Interviewer: Our target is the alpha subunit of the plastid-encoded RNA polymerase from Chloropicon, possibly just one domain of it. The site is a patch of strands and neighbouring loops.

The target sequence: MTQKYHIDCLVDQLLSPTRRYTRFGLGPIQEGQGLTIANNLRRALLDGVPGWGITSASLQGAKHEFMVLEGVRESVLEILLNLREVVLTNEFEVETKTLLGFLNKQGPCLVYAKDLVLPKGLTVVDPNQVIASISSDGQLAGEFRIEYGTKFNPKSFSSKTTPFLAIGGSFFPIKRVNYTIQKELNPITGEDNEYIFLELLTDNSIHPRRAILSAVDYLFDLFNPLKGYLV

The starting design, an 82-residue helical minibinder: SDAYGRQMVRDMQAGNRAALMVKLAAVYRASPRGDGPDAVRILRTLLRGLSDDEFREFMPLADAFLTDEQMRVLRRLAAEVH

Predicted structure:
């Protein structure tokens, strides 16, 4: 017995460059299965969809986060927090190793997210996000580590001479997931079907259909090994 | 040009890794595979100008930035010099 689901994008709204709302209808689903599918999808979307994030930075002249660089309006800590807010996306598959990005700007200027020099395949979602403001005599130069995952452990740097200041935080592309389940009588068979209406709020770093596929893959990978032990 | 590659060497020697890597990015923007005649000239000038210690620091830095295909081309050029 093969059950065929249809999934339709009902709403797709870009609320801001880094806030995208989508609503999907999923069905027809056999009566009684809707809550199980929806709840597992919600959990997998929130916990199992990885993203790219800037996890640390080494800024020229910055020995710690509590100082201010000559000619740069923002403190080092403020620059790190602005870097933390940068949302990254990949246009095509990128190797999932720790990568480096770079920045080198001379004043007078505003430094934007688009000014970050990223490895091939990575781009910023909002190119106009401001990182720092540099006066005519100022310079902002540095490098930053980019990692792929759902949580970044800021464990102690392995070297007592590590030049990188930790940014920290968790990088989840899916910010909110809600669902409702609607029952619908099949007019031909008289059987009740269920439809899941799934709402996603994302940071626009991943296409919503790709996020759902990633969540399904996460669930499959979670359960499939158990089947091997029980067979 | 040779001047661009020599400036990249100076950036490396001064410890200005950000300036070096921004210039490297520009080379690959102009020649995505790194095999155009100007790109090859610039990269050879850079590689010839690096000491053995500088070379050992540079190649992992490039690897963290370039694709595997780009790195294969760069390693081939590096084998001609180092």
């Amino acid at each position: 017995m093969t059950q065929k689901y249809h999934i339709d994008c009902l709403v797709d709204q870009l609320l801001s460059p880094t806030r995208r709302y989508t609503r999907f209808g999923l069905g027809p689903i056999q009566e009684g299965q809707g809550l199980t599918i929806a709840n597992n999808l919600r959990r997998a979307l929130l916990d199992g969809v990885p993203g790219w994030g800037i996890t640390s930075a080494s800024l020229q002249g910055a020995k710690h986060e509590f100082m201010v660089l000559e000619g740069v309006r923002e403190s080092v800590l403020e620059i790190l927090l602005n870097l933390r807010e940068v949302v990254l996306t990949n246009e095509f598959e990128v190797e999932t190793k720790t990568l480096l990005g770079f920045l080198n700007k001379q004043g007078p200027c505003l430094v934007y997210a688009k000014d970050l020099v990223l490895p091939k395949g990575l781009t910023v979602v909002d190119p106009n996000q401001v990182i720092a403001s540099i006066s005519s005599d100022g310079q902002l130069a540095g490098e930053f580590r980019i990692e792929y995952g759902t949580k970044f452990n800021p464990k102690s740097f392995s070297s007592k001479t590590t030049p990188f200041l930790a940014i920290g935080g968790s990088f989840f592309p899916i910010k909110r997931v809600n669902y409702t389940i609607q029952k619908e009588l099949n007019p031909i068979t008289g059987e009740d079907n269920e439809y899941i209406f799934l709402e996603l709020l994302t940071d626009n770093s991943i296409h919503p259909r790709r996020a759902i596929l990633s969540a399904v893959d996460y669930l499959f990978d979670l359960f499939n090994p158990l089947k091997g032990y029980l067979v | 040009s040779d001047a661009y590659g020599r400036q990249m060497v100076r950036d490396m020697q001064a410890g200005n890794r950000a300036a070096l890597m921004v210039k490297l990015a520009a080379v690959y923007r102009a020649s995505p595979r790194g095999d155009g005649p100007d790109a090859v000239r610039i990269l050879r000038t850079l590689l010839r100008g690096l000491s053995d210690d500088e070379f050992r620091e540079f190649m992992p830095l490039a690897d963290a930035f370039l694709t595997d295909e780009q790195m294969r081309v760069l390693r081939r050029l590096a084998a001609e010099v180092h």

Designer: Every structure and binding effect here, however believable, is computed rather than measured.

Interviewer: Binder F65, in helix 4, rests against target F102, V117, L118 and P119. Does F65H weaken or strengthen the association?

Designer: It strengthens it in the prediction, and this mutant becomes the parent sequence. Histidine keeps those contacts and hydrogen-bonds to the target backbone at L100 and L118, so a polar ring probably suits this spot. The pose also adjusts, with binder N16 reaching target Q60.

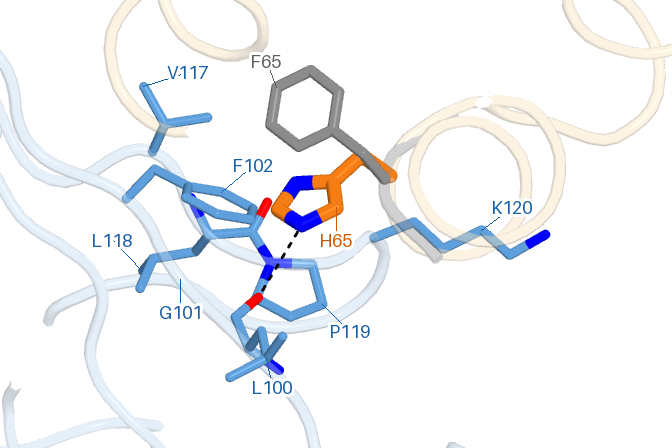
F65H (old side chain gray, new orange) beside target L100, F102 and L118 (blue), with the old binder laid onto the new pose. Each close-up shows one of several predicted models, with close polar atoms joined by dashes; the text follows the consensus of the predictions, so the two can differ.

Interviewer: Binder A64 now shares a backbone hydrogen bond with target K120. Rate A64D: helps, hurts, or neutral?

Designer: It helps predicted binding and is carried forward. The backbone bond persists, and the contacts show no clear cause for the gain.

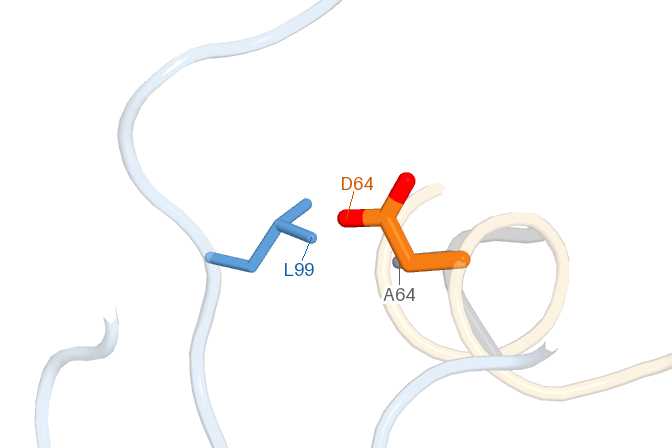
A64D beside target L99.

Interviewer: Binder D63 holds target K120 through a backbone hydrogen bond and a salt bridge. Does D63E strengthen or weaken the complex?

Designer: Neither, as modelled, so the parent sequence stays. The salt bridge goes, while binder L61 gains contact with target F102. That bridge may be dispensable.

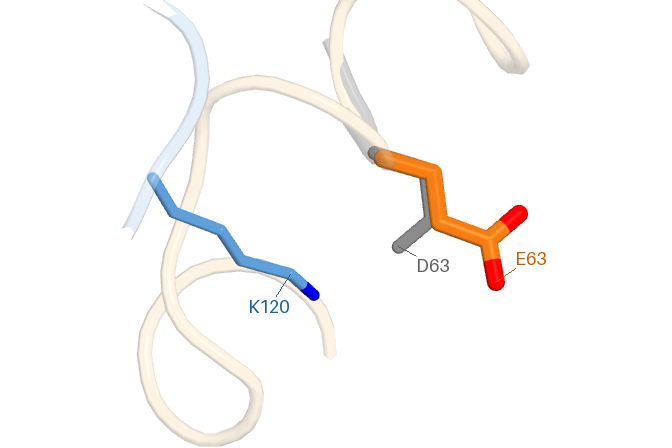
D63E beside target K120.

Interviewer: In binder helix 2, A18 touches target F102 and G142, and M21 also meets F102. Does A18E with M21I make the binder stick better?

Designer: No, predicted binding is far worse, and both are dropped. No reliable pose emerges. Burying a charge where alanine fits could be costly, but the mutations aren't separated.

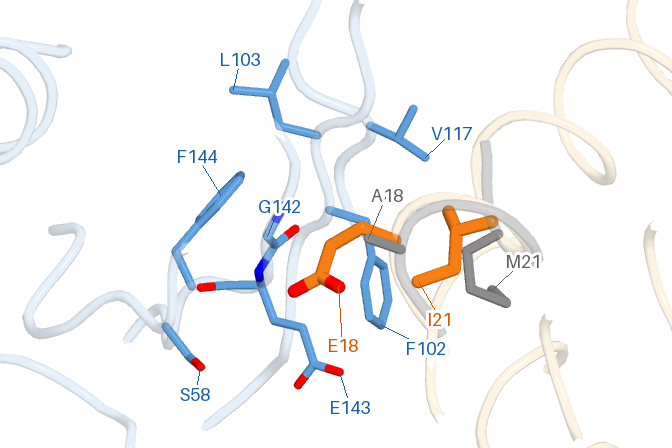
A18E and M21I laid onto the earlier pose, near target F102, G142 and E143.

Interviewer: Binder R17 lies against target E143 in a salt bridge, and binder L66 has a backbone hydrogen bond to target K120. Does R17S with L66F weaken or strengthen the association?

Designer: It greatly weakens the predicted association, so the parent sequence stands. The binder's placement becomes uncertain. Serine cannot supply the positive charge, though L66F may contribute too.

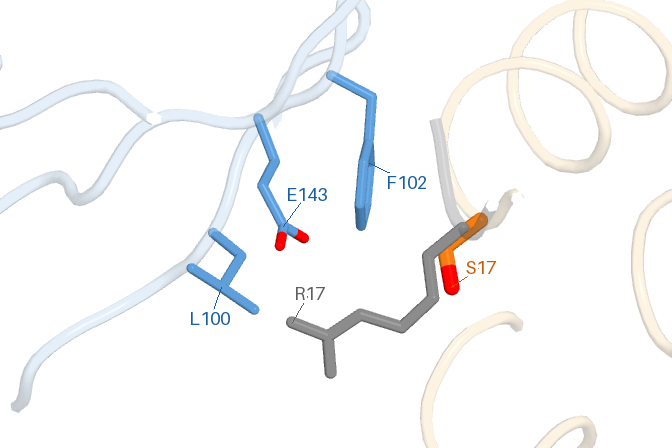
R17S near target L100, F102 and E143.

Interviewer: Binder T67 only grazes target K120. How do you rate T67I together with R17T, which replaces that same arginine?

Designer: The pair hurts badly in the prediction and is discarded. There is no trustworthy pose to inspect, but both this mutant and the previous one remove the partner of target E143, a plausible shared cause.

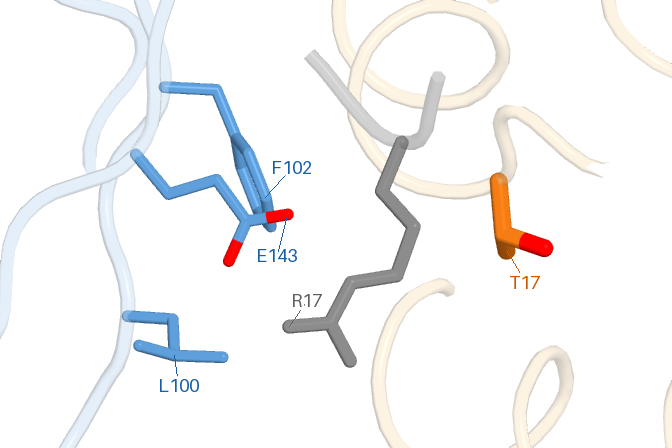
R17T laid onto the earlier pose, near target L100, F102 and E143.

Interviewer: Binder H65 bonds to the backbone of target L100 and L118, while T67 brushes target K120. Does H65Y with T67S strengthen or weaken the complex?

Designer: It weakens the modelled complex, and neither is kept. Tyrosine preserves the packing and the bond to L100 but loses the one to L118, while serine makes no lasting contact. Histidine's geometry may be better for bridging both.

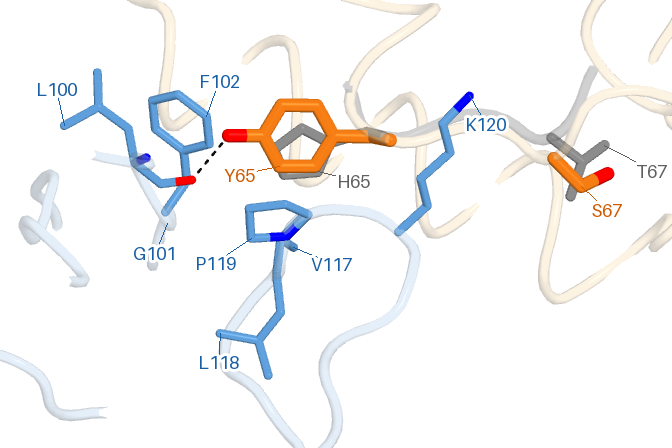
H65Y and T67S near target L100, F102, L118 and K120.

Interviewer: Binder N16 hydrogen-bonds to target Q60, and binder V22 nestles against target L103, N104 and V117. Does N16H with V22Q improve binding?

Designer: No, it is expected to be far worse, so the parent sequence stays. The mutant has no dependable pose. A disrupted hydrogen bond or a long polar residue in valine's place could each be responsible.

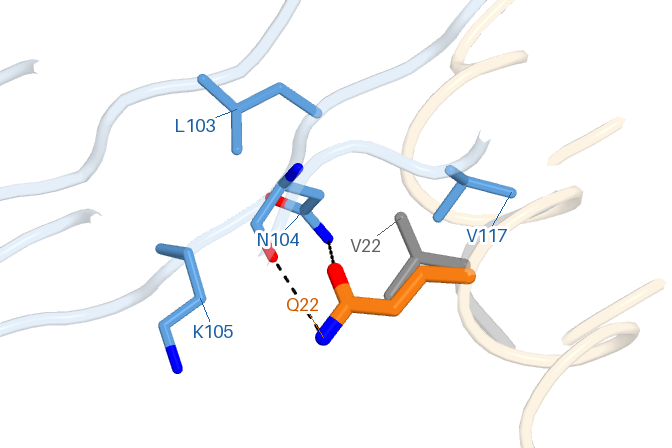
V22Q near target L103, N104 and V117.

Interviewer: At those same positions, does N16D with V22T weaken or strengthen the association?

Designer: It sharply weakens the computed association and is set aside. Again the pose is unresolved. Aspartate adds a charge near target Q60 and threonine adds a hydroxyl to a packed spot, but this pair cannot say which matters.

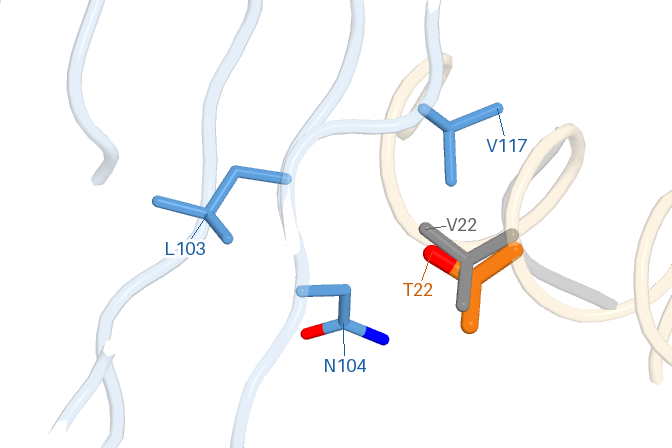
V22T laid onto the earlier pose, near target L103, N104 and V117.

Interviewer: Binder D68, in helix 5, forms a salt bridge with target K120. Rate D68A with V22A, which shortens that packed valine.

Designer: It hurts predicted binding and isn't kept. The bridge disappears, A22 only skims target N104 and V117, and binder A25 loses V117. Either the lost charge pair or the thinner packing could explain it.

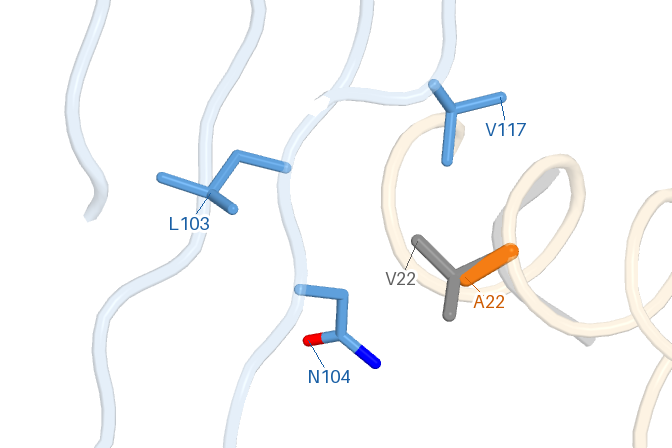
V22A near target L103, N104 and V117.

Interviewer: Binder A18 sits against target F102 and G142. Does A18V alone strengthen or weaken the complex?

Designer: It weakens the modelled complex severely, so alanine stays. Valine additionally touches target E143, but binder N16 loses target Q60 and binder V22 loses target V117. The extra bulk probably stops helix 2 from seating closely.

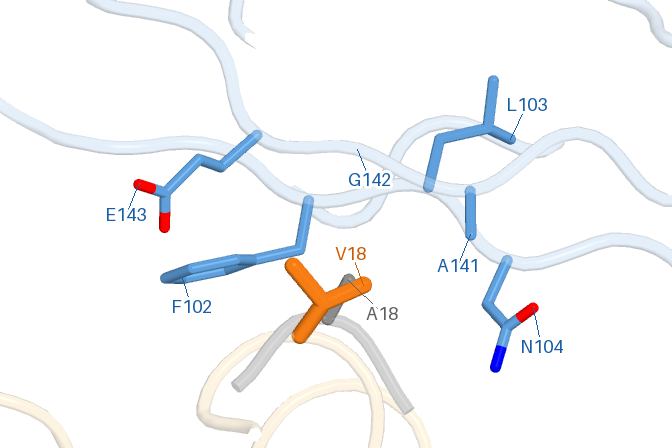
A18V near target F102, G142 and E143.

Interviewer: Binder R76, in helix 5, has no stable target contact. Does R76Q make the binder stick better?

Designer: No, predicted binding stays roughly where it is, and the parent sequence is unchanged. Glutamine doesn't engage the target either.

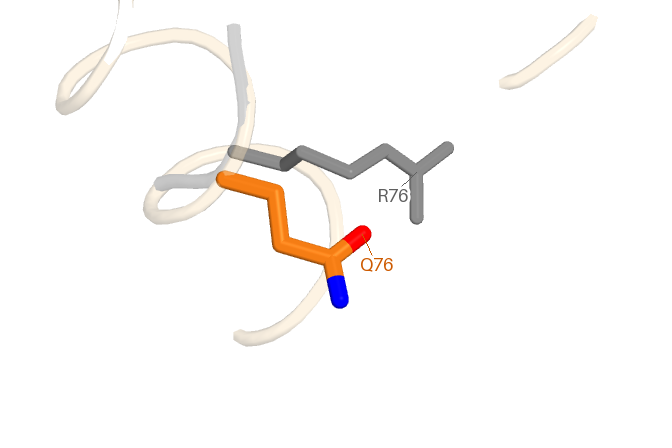
R76Q, with no target residue close enough to draw.

Interviewer: Binder R29, in helix 2, lacks a steady target partner, while D63 pairs with target K120. Does R29Q with D63E weaken or strengthen the association?

Designer: It strengthens the predicted association, and both enter the parent sequence. E63 keeps the backbone bond without the salt bridge. Since D63E alone is neutral, R29Q or the combination seems responsible, though the contacts don't show how.

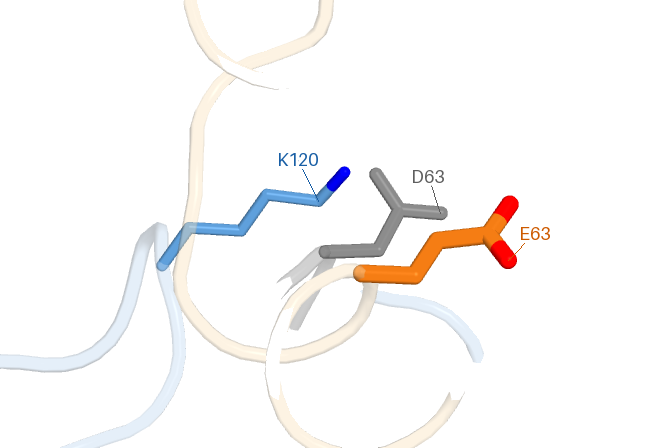
D63E beside target K120.

Interviewer: Neither binder S31, in a loop, nor T45, in helix 3, consistently touches the target. Does S31D with T45V help, hurt, or do neither?

Designer: It helps in the prediction, and both are carried forward. Neither new residue makes steady contact, so the interface doesn't explain it. An effect on the binder's own fold is possible.

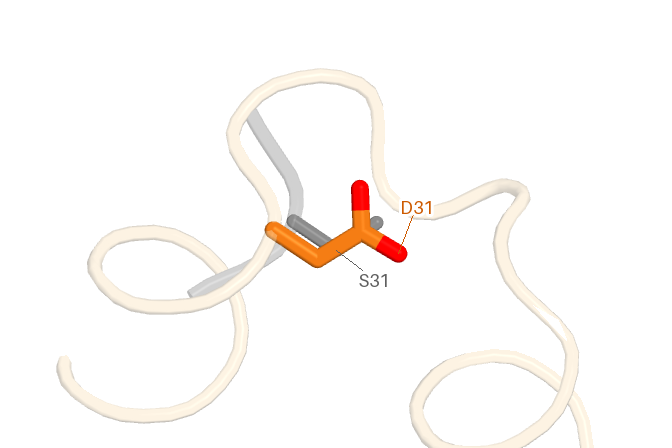
S31D, with no target residue close enough to draw.

Interviewer: Binder loop residue L66 has that backbone bond to target K120. Does L66F alone strengthen or weaken the complex?

Designer: It weakens the computed complex, so leucine stays. The backbone bond survives, but binder D68 loses its salt bridge to K120. The larger ring may shift the loop and the helix after it.

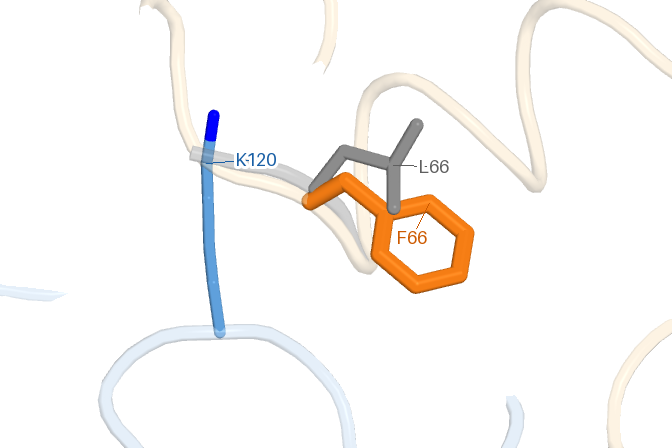
L66F beside target K120.

Interviewer: Binder M21 and H65 both lean on target F102, and H65 also bonds to the target backbone. Does M21E with H65F improve binding?

Designer: No, predicted binding becomes far worse, and the mutant is dropped. No convincing pose is found. Phenylalanine cannot make histidine's hydrogen bonds, and glutamate would put a charge against an aromatic ring, so both may contribute.

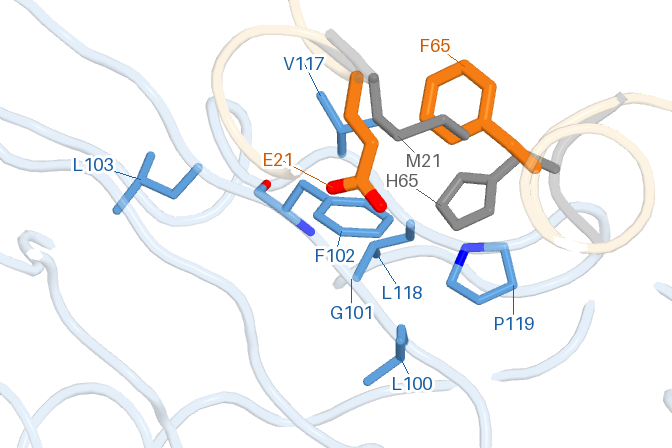
H65F and M21E laid onto the earlier pose, near target L100, F102 and L118.

Interviewer: With binder R17 lying along target E143 and H65 bridging target L100 and L118, does R17K plus H65M weaken or strengthen the association?

Designer: It greatly weakens it in the model, so the parent sequence stands. Lysine keeps the salt bridge but not the packing. Methionine loses both hydrogen bonds and touches only target V117. Keeping the charge pair apparently isn't enough, though the blame can't be divided.

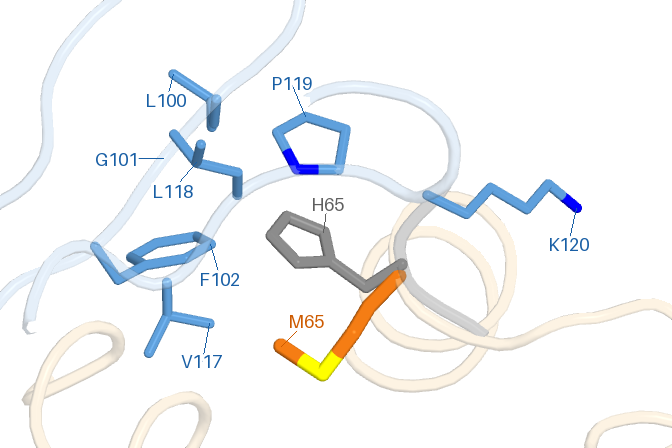
H65M near target L100, F102, V117 and L118.

Interviewer: Binder V22 now contacts target F102, L103, N104 and V117. Does V22T alone make the binder stick better?

Designer: No, expected binding is about the same, and valine stays. Threonine keeps all those contacts except F102, suggesting that its similar branched shape suffices. That points to N16D in the earlier pair, although the parent sequence has since changed.

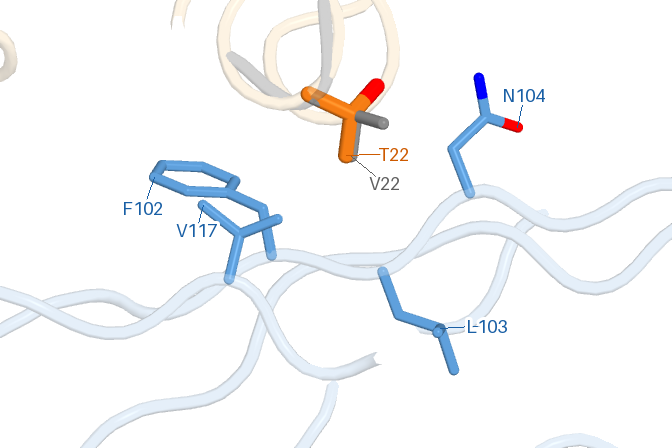
V22T near target F102, L103, N104 and V117.

Interviewer: Which design comes out best overall?

Designer: The one carrying R29Q, S31D, T45V, D63E, A64D and F65H. It is predicted to bind far better than the start, with a confidently modelled interface in which binder D64 also rests on target L99 and forms a salt bridge with target K97.

Its sequence: SDAYGRQMVRDMQAGNRAALMVKLAAVYQADPRGDGPDAVRILRVLLRGLSDDEFREFMPLAEDHLTDEQMRVLRRLAAEVH

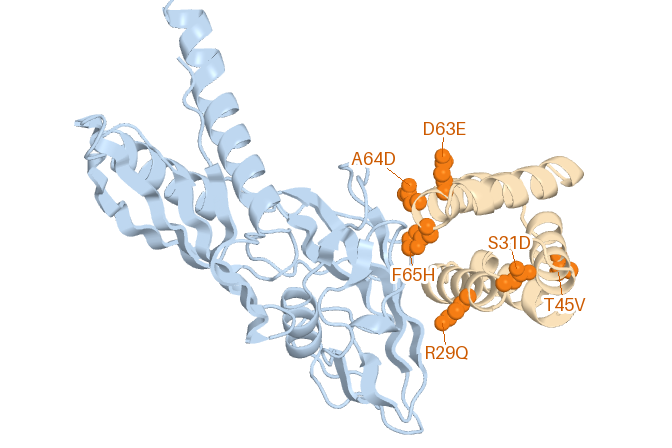
The final complex, with the target pale blue, the binder pale orange and side chains that differ from the start as orange spheres.

Interviewer: So what does this target want from a binder?

Designer: The predictions favor helices 2 and 4 seated closely around target F102 and V117. In helix 4, they favor histidine at 65, which both packs and bonds to the target backbone, and aspartate at 64. In and beside helix 2, they favor asparagine at 16 for target Q60, arginine at 17 for target E143, a tiny alanine at 18, hydrophobic methionine at 21, and a small branched residue at 22. Leucine at 66 and aspartate at 68 appear to support the hold on target K120. The evidence for 16, 17, 21 and 68 comes only from paired mutations.

Changes outside the interface can also improve predicted binding, for unclear reasons. The predictions argue against bulk at 18 or 66, probably against negative charge at 16, 18 or 21, and against giving up either hydrogen bond at 65.